Sequence edits to a minibinder against an archaeal KH domain-containing protein

The target is a KH domain-containing protein from Archaea.

Target sequence: MKVPVCSFCLKSGVYCSTCREKIERGEVTPLDLKVAKSLLELESKFPNLKEAEFRGSIETNNLIIIVVGPGDISHFIGPKGKIVKVLSDELKKKVRVIEATSSTKKTVEDILSPVPVLGVNTIWLPDGTLEKKVRIKKSDSRRLPTDVPTIQNIVYKLTKEKIRIVFE

Starting minibinder sequence: VSNPPYYLKIIFGDEEDAIEILFDSEEEAEKFIKRLQKKFNRKSLIEFFKKDKKGIKVKVKLSKKERKKLVKAIEKVHKEMAKEKLQ

The predicted pose of the binder on its target:
């Protein structure tokens, strides 16, 4: 399994200069290390993790986002959701798995699942900047995994694009 | 909380297949459209046009290649007008 620090460093808890620099720069967080350790321990029980990549995590008050390599979502959910359940139990927060992608639409769809995204439109603002309008049904507003500002911040961190969630 | 912006909505198919440009005023929207028409003069491609107090909707018939050119022209005019507001 591919992780954001050396597997040997992660297993031993003693970090080489390269891995230490990543941690000191904030490129790899304490949560990333905790998640990566847990996933490496699960690899023996779930061999499909050997072929997959864990890239990082985003923590919020009630939700943890696990960012994985393209096409790797199912490897980190595991059979009947067993891997996600183990992570959720250990982290004591709801866990969502999303794949690394350049698509803002896909990123939002992954975060909001199973809530449908009606569409994504580009909005060009008077100040010269641009946003993506994400259209959701009004009836689904209370079914979001966390509050709107938190979702918008997560998407910005992942894609570097600002979104505006609108309920129709 | 601010006043509602004035919009220009350009529709390429159905309402889902659209872009929006927001302005501080109707005057700015009209100025933008005039500049955009100089760069992309395709009045014969407009299927319908609606103007009210809140904004302007226009539905256009464009190929995929023409649509990309229009989006690039929009970006250029938008940047130009945003710069002028800072001066």
């Amino acid at each position: 399994m591919k992780v954001p620090v050396c597997s040997f460093c992660l297993k031993s808890g003693v970090y080489c200069s390269t891995c230490r620099e990543k941690i000191e720069r904030g490129e790899v967080t304490p949560l990333d290390l905790k998640v990566a350790k847990s996933l490496l321990e699960l690899e023996s029980k779930f061999p499909n993790l050997k072929e997959a990549e864990f890239r990082g995590s985003i923590e919020t008050n009630n939700l943890i986002i696990i960012v994985v390599g393209p096409g790797d979502i199912s490897h980190f959910i595991g059979p009947k959701g067993k891997i996600v359940k183990v992570l959720s139990d250990e982290l004591k927060k709801k866990v969502r798995v999303i794949e690394a992608t350049s698509s803002t639409k896909k990123t939002v769809e992954d975060i909001l699942s199973p809530v449908p995204v009606l569409g994504v439109n580009t909005i060009w603002l008077p100040d010269g900047t641009l946003e993506k309008k994400v259209r959701i049904k009004k009836s689904d507003s209370r079914r979001l995994p966390t509050d709107v500002p938190t979702i918008q911040n997560i998407v910005y961190k992942l894609t570097k694009e600002k979104i505006r969630i609108v309920f129709e | 909380v601010s006043n509602p912006p004035y919009y220009l909505k350009i529709i390429f198919g159905d309402e889902e297949d659209a872009i929006e440009i927001l302005f501080d005023s109707e005057e700015e929207a009209e100025k933008f459209i005039k500049r955009l028409q100089k760069k992309f003069n395709r009045k014969s491609l407009i299927e319908f046009f609606k103007k009210d107090k809140k904004g302007i909707k226009v539905k256009v018939k464009l190929s995929k290649k023409e649509r990309k050119k229009l989006v690039k022209a929009i970006e250029k005019v938008h940047k130009e007008m945003a710069k002028e507001k800072l001066q």

All structures and binding changes described here are computational predictions, not experimental observations.

Round 1 tests Glu75→Ala in the binder's third helix, where the glutamate packs against target Trp124. Predicted binding is essentially unchanged, and the starting design remains the parent sequence. Alanine still touches Trp124, which suggests that this contact needs neither the charge nor the length of glutamate.

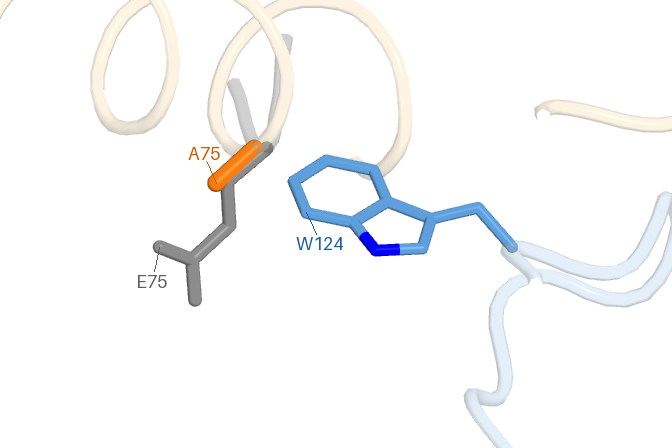
Glu75→Ala beside target Trp124, with the old side chain in gray, the new one in orange and the target in blue. Only one of the repeated predictions is pictured each time, with dashes for its possible hydrogen bonds; the text follows the consensus of the predictions, so the two can differ.

Round 2 makes the edit Phe23→Val in the binder's second strand, at a residue that only grazes target Pro126. The variant is a poorer predicted binder and is set aside. It cannot be placed on the target with confidence. So marginal a contact does not explain the loss, and the ring may instead support the binder's own structure.

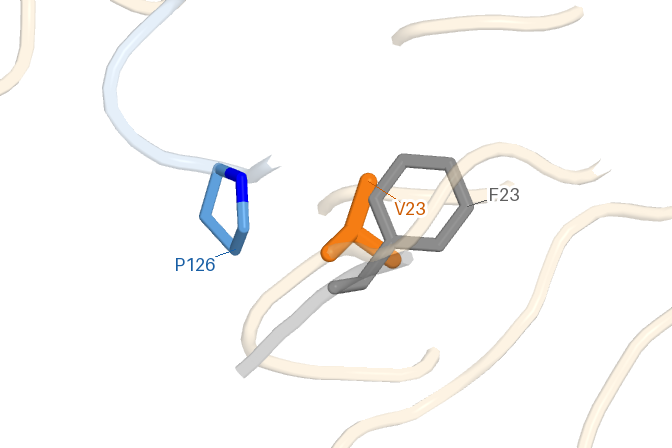
Phe23→Val and target Pro126.

In round 3, Ser2→Tyr replaces a loop residue near the binder's N terminus that has no stable contact with the target. The edit is predicted to improve binding and enters the parent sequence. Tyr2 packs on target Pro126 and forms a hydrogen bond involving the backbone with target Arg164. Binder Pro4 also reaches Pro126, and binder Glu16 meets target Gly119, while binder Glu16 and Ala18 lose backbone hydrogen bonds to target Asn121 and binder Leu22 leaves Pro126. The large ring probably helps by recruiting an idle terminus to the interface.

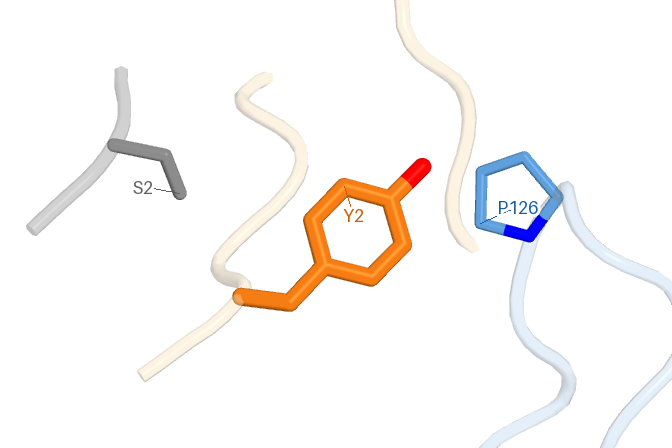
Ser2→Tyr near target Pro126, with the old binder laid onto the new pose.

Round 4 examines Ala82→Val in the third helix, where alanine rests against target Asp127. The edit is computed to be about neutral and is not kept. Valine also reaches target Gly128, and binder Tyr2 picks up Asp127, but extra packing on this polar loop seems to add little.

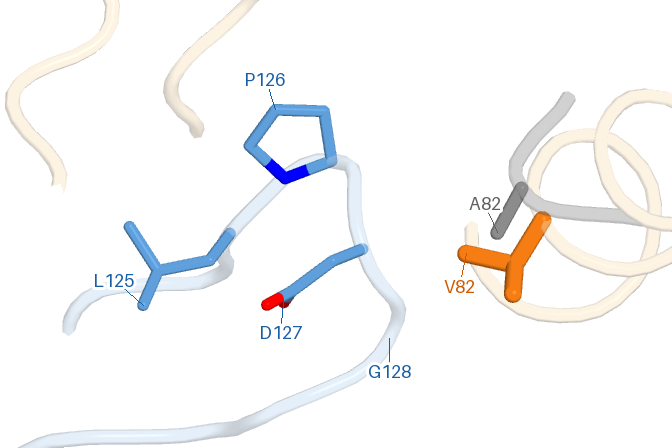
Ala82→Val with target residues Leu125 to Gly128.

Round 5 introduces Phe23→Ile at the strand position that brushes target Pro126. The result is a much poorer predicted binder, and the parent sequence stands. No reliable pose emerges. Isoleucine, like valine, is hydrophobic and well suited to strands, so those properties alone appear insufficient to replace the phenylalanine ring.

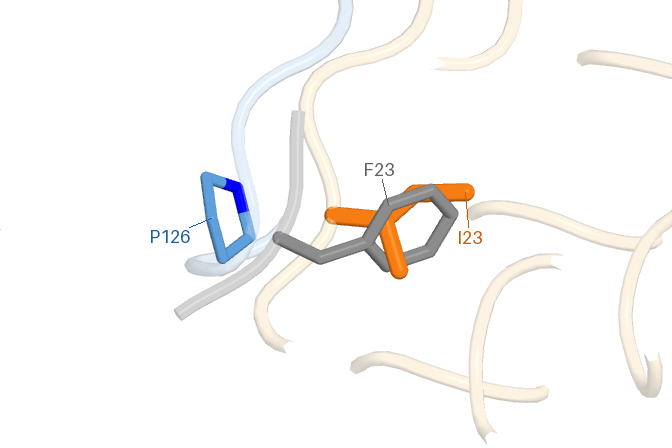
Phe23→Ile and target Pro126.

The edit in round 6 is Glu20→Val. This second-strand glutamate pairs through its backbone with target Thr122 and Trp124 and forms a salt bridge with target Lys133. The change is computed to be strongly unfavorable and is dropped. The binder's position becomes uncertain. Valine could in principle keep the backbone pairing but cannot complement lysine, so the lost charge is a likely cause.

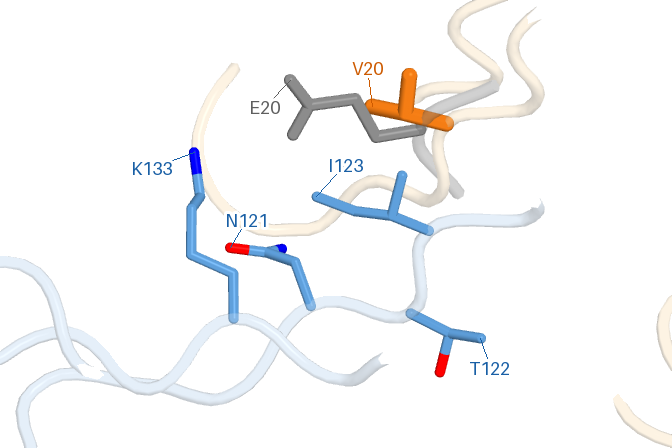
Glu20→Val with target Asn121, Thr122, Ile123 and Lys133.

Round 7 combines Ile21→Leu/Leu22→Ile in the same strand. Ile21 packs on target Trp124, while Leu22 packs on target Ile123 and Leu125 and pairs with the Trp124 backbone. The pair is predicted to impair binding severely and is not retained. No dependable complex is obtained. The swap preserves size and hydrophobicity, which points to side-chain shape, although the effect cannot be assigned to either edit.

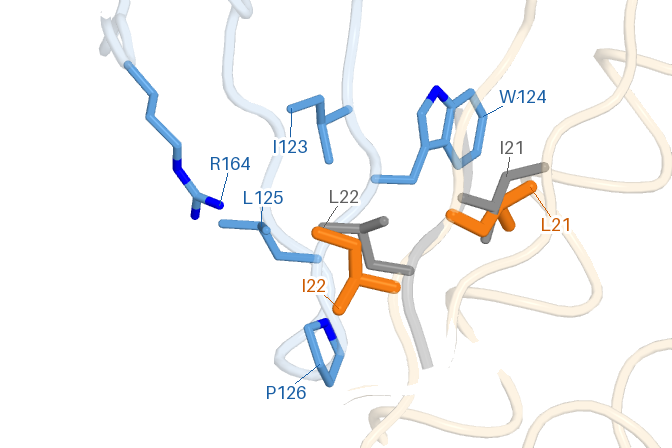
Ile21→Leu/Leu22→Ile with target Ile123 to Pro126 and Arg164.

Round 8 tests Leu22→Asp, changing only the residue that lies against target Ile123 and Leu125 and pairs with Trp124. This variant is a poorer predicted binder and is discarded. Its pose is also unresolved. A short, charged side chain probably fits badly against these aliphatic residues, where it would give up water without finding a partner.

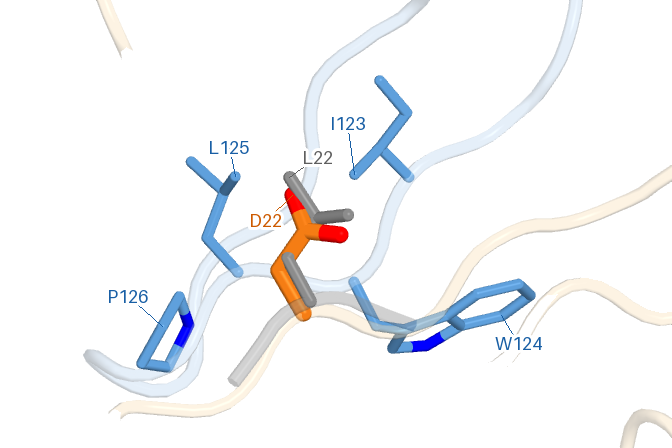
Leu22→Asp with target Ile123, Trp124, Leu125 and Pro126.

In round 9, Asp24→Leu alters the loop just after the second strand, where aspartate packs on target Pro126. The edit is computed to be unfavorable, leaving the parent sequence as it is. Leucine still touches Pro126, but binder Tyr2 loses Pro126 and Arg164, and binder Glu16 leaves target Gly119. The contacts lost in round 3 return. The larger side chain may displace the tyrosine, undoing the arrangement it brought.

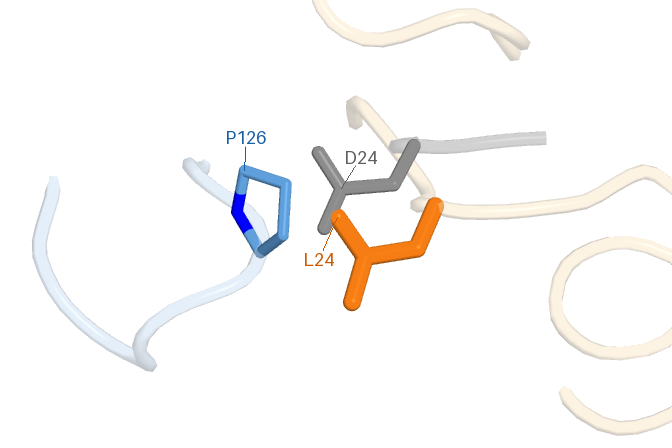
Asp24→Leu and target Pro126.

Round 10 pairs Tyr2→His/Asp24→Gly. Both original residues pack on target Pro126, and Tyr2 also hydrogen-bonds with target Arg164. Together the edits are predicted to impair binding greatly, and neither is kept. The variant has no well-defined placement. A smaller ring and a more flexible loop may loosen the packing around Pro126, but their contributions cannot be separated.

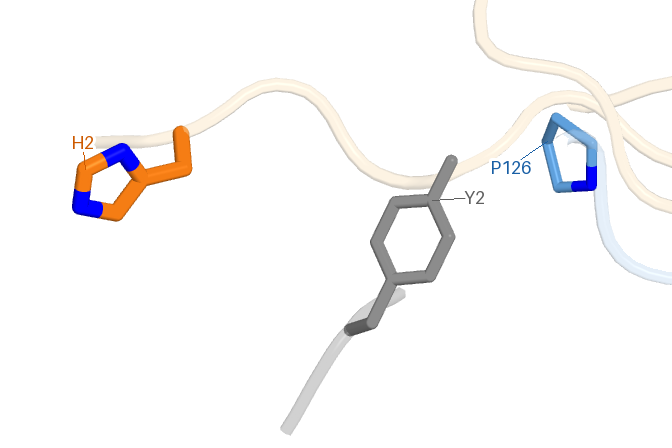
Tyr2→His near target Pro126, with the variant laid onto the earlier design's pose.

Round 11 makes the edit Glu16→Pro in the loop before the second strand, where glutamate packs on target Gly119. The variant is a much better predicted binder and becomes the parent sequence. The Pro16 backbone hydrogen-bonds with target Arg135. Neighboring binder Asp17 now forms a salt bridge with target Lys105, packs against it and hydrogen-bonds to the target Val120 backbone, while binder Leu22 loses target Leu125. Proline restricts backbone motion and plausibly holds the loop so that Asp17 can reach its partners.

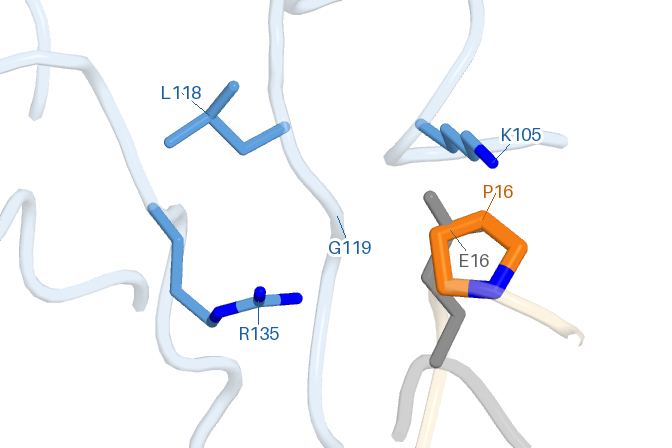
Glu16→Pro with target Lys105, Leu118, Gly119 and Arg135.

Round 12 examines Ala18→Val/Phe23→Glu. Ala18, in the same loop, uses its backbone to hydrogen-bond with target Asn121 and Thr122, and Phe23 lightly touches target Pro126. The combination is computed to be unfavorable and is not carried forward. Val18 keeps the Thr122 pairing but trades the Asn121 hydrogen bond for packing, and Glu23 remains peripheral. New contacts from binder Pro4, His78 and Lys85 to target Leu125, Thr129 and Pro126, respectively, do not compensate. Either edit could be responsible, though another loss on replacing Phe23 fits the earlier rounds.

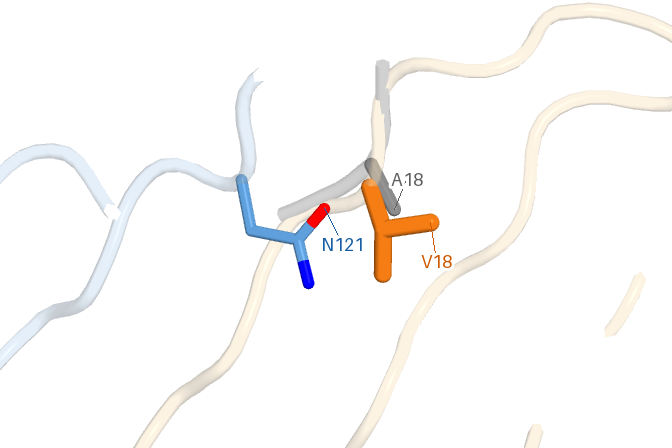
Ala18→Val and target Asn121.

Round 13 introduces Asp17→Ile/His78→Gln. Asp17 engages target Lys105 and Val120, while His78, in the third helix, packs on target Trp124 and Gly128 and hydrogen-bonds to the target Leu125 backbone. The outcome is a far poorer predicted binder, so the parent sequence is retained. Gln78 preserves the Trp124 and Leu125 contacts, whereas Ile17 loses the aspartate's partners and merely skims target Asn121. Binder Pro16 and Glu20 lose hydrogen bonds to target Arg135 and Asn121, respectively, and binder Lys9 approaches the like-charged target Lys133. Disruption of the loop's polar contacts is the likelier cause, although neither edit is tested alone.

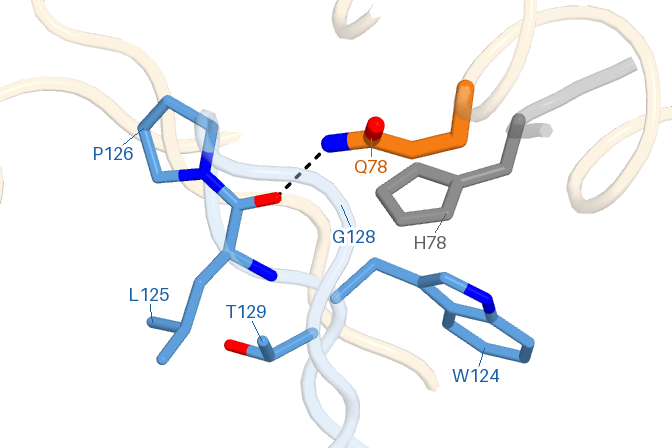
His78→Gln with target Trp124, Leu125, Pro126, Gly128 and Thr129.

In round 14, Pro16→Asp replaces the loop residue whose backbone hydrogen-bonds with target Arg135. The edit is predicted to impair binding and is set aside. Asp16 forms a salt bridge with Arg135, packs on target Gly119 and hydrogen-bonds to the target Val120 backbone, but binder Asp17 loses that hydrogen bond and its contacts with target Lys105. As with glutamate, an acid at position 16 seems worth less than a proline that positions its neighbor.

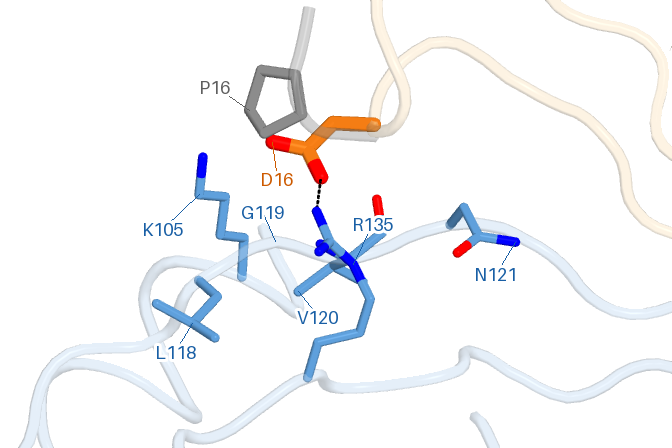
Pro16→Asp with target Lys105, Leu118 to Asn121 and Arg135.

Round 15 combines Ala18→Glu/His78→Ser. Ala18 makes backbone hydrogen bonds with target Asn121 and Thr122, and His78 contacts target Trp124, Leu125 and Gly128. Predicted binding stays about level, and the parent sequence is unchanged. Glu18 keeps the backbone bonds and adds packing and hydrogen bonding with Asn121. Ser78 retains only Trp124, binder Glu75 leaves that residue, and binder Ala82 meets target Asp127. A gain in the loop may offset a loss in the helix, or both edits may matter little.

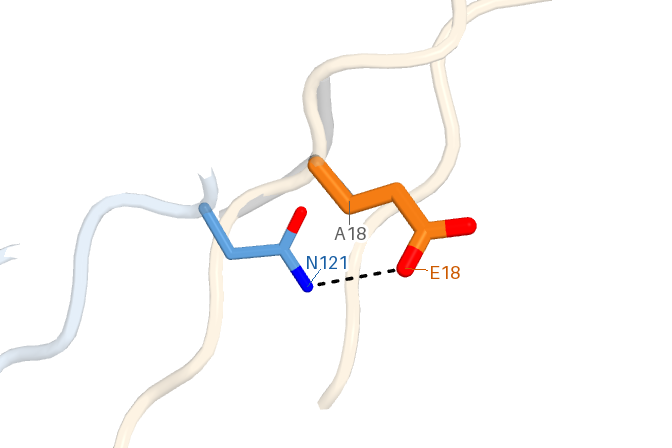
Ala18→Glu and target Asn121.

Round 16 tests Pro4→Tyr/Glu27→Lys. Pro4, in the N-terminal loop, packs on target Pro126, while Glu27, in the first helix, has no persistent target contact. The pair is computed to be favorable, and both edits join the parent sequence. Tyr4 packs on Pro126, and binder Tyr2 moves from there to pack on target Ile123 and Lys133 and hydrogen-bond with target Glu131. Lys27 stays out of the interface. Two rings covering more of the target surface is a plausible explanation, but an indirect contribution from Lys27 cannot be excluded.

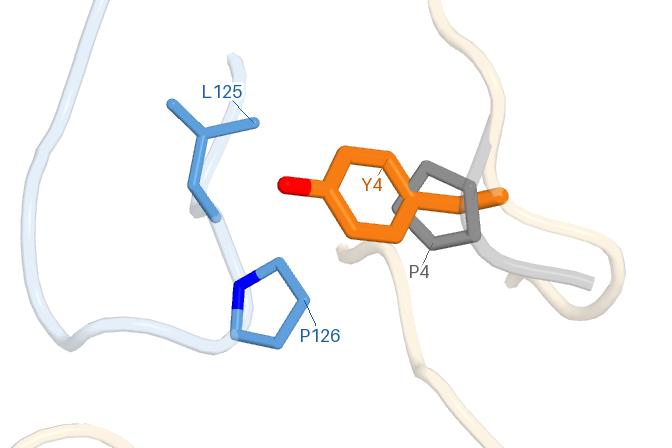
Pro4→Tyr with target Leu125 and Pro126.

Round 17 examines Ile21→Phe/Glu75→Asp, at strand and helix positions that both pack on target Trp124. The variant is a poorer predicted binder and is not adopted. Phe21 still contacts Trp124, but Asp75 hardly reaches it. Binder Tyr2 shifts from target Ile123 and Lys133 toward Glu131 and Arg164. Because alanine is tolerated at position 75, the bulkier Phe21 is a reasonable suspect, though aspartate is also a poor helix former.

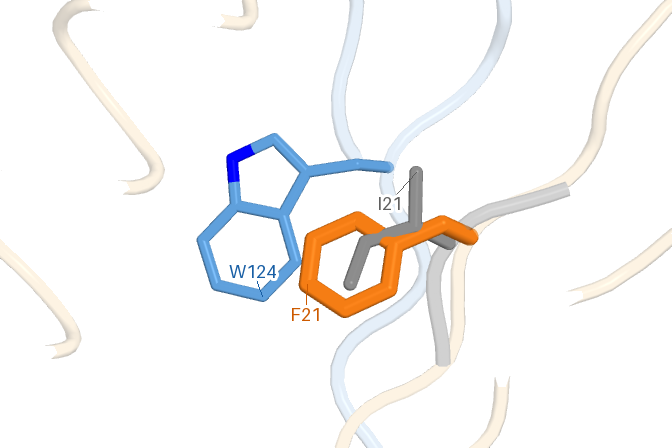
Ile21→Phe and target Trp124.

The best design comes from round 16 and carries Ser2→Tyr/Pro4→Tyr/Glu16→Pro/Glu27→Lys. It is a much better predicted binder than the starting design, and its interface is modelled with confidence.

Final minibinder sequence: VYNYPYYLKIIFGDEPDAIEILFDSEKEAEKFIKRLQKKFNRKSLIEFFKKDKKGIKVKVKLSKKERKKLVKAIEKVHKEMAKEKLQ

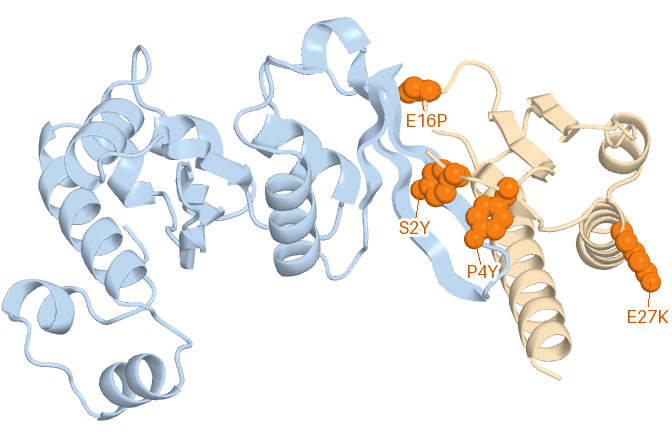
The final complex, with the target in pale blue, the binder in pale orange and side chains that differ from the start as orange spheres.

For this target, the predictions favor a binder that pairs through the backbone of residues 18, 20 and 22 with target Thr122 and Trp124. Along that strand they favor an acid at position 20 facing target Lys133, isoleucine at 21 against Trp124 and leucine at 22 against target Ile123. In the preceding loop, they favor Pro16 followed by Asp17, which reaches target Lys105 and Val120. At the N terminus, the preferred design has Tyr2 spread over target Ile123, Leu125, Glu131, Lys133 and Arg164, with Tyr4 joining binder Asp24 on target Pro126. Binder Ile74, Glu75 and His78 complete the packing around Trp124, and this helix appears more permissive, accepting alanine at 75 and valine at 82.

The predictions disfavor an acid in place of Pro16, valine in place of Glu20, aspartate at 22, leucine at 24 and each tested replacement of Phe23, despite its minimal target contact. Paired edits also advise caution in removing Asp17 or reshaping Ile21. More generally, they favor edits that keep neighboring contacts intact, since a new salt bridge or packing contact can cost more than it is predicted to gain.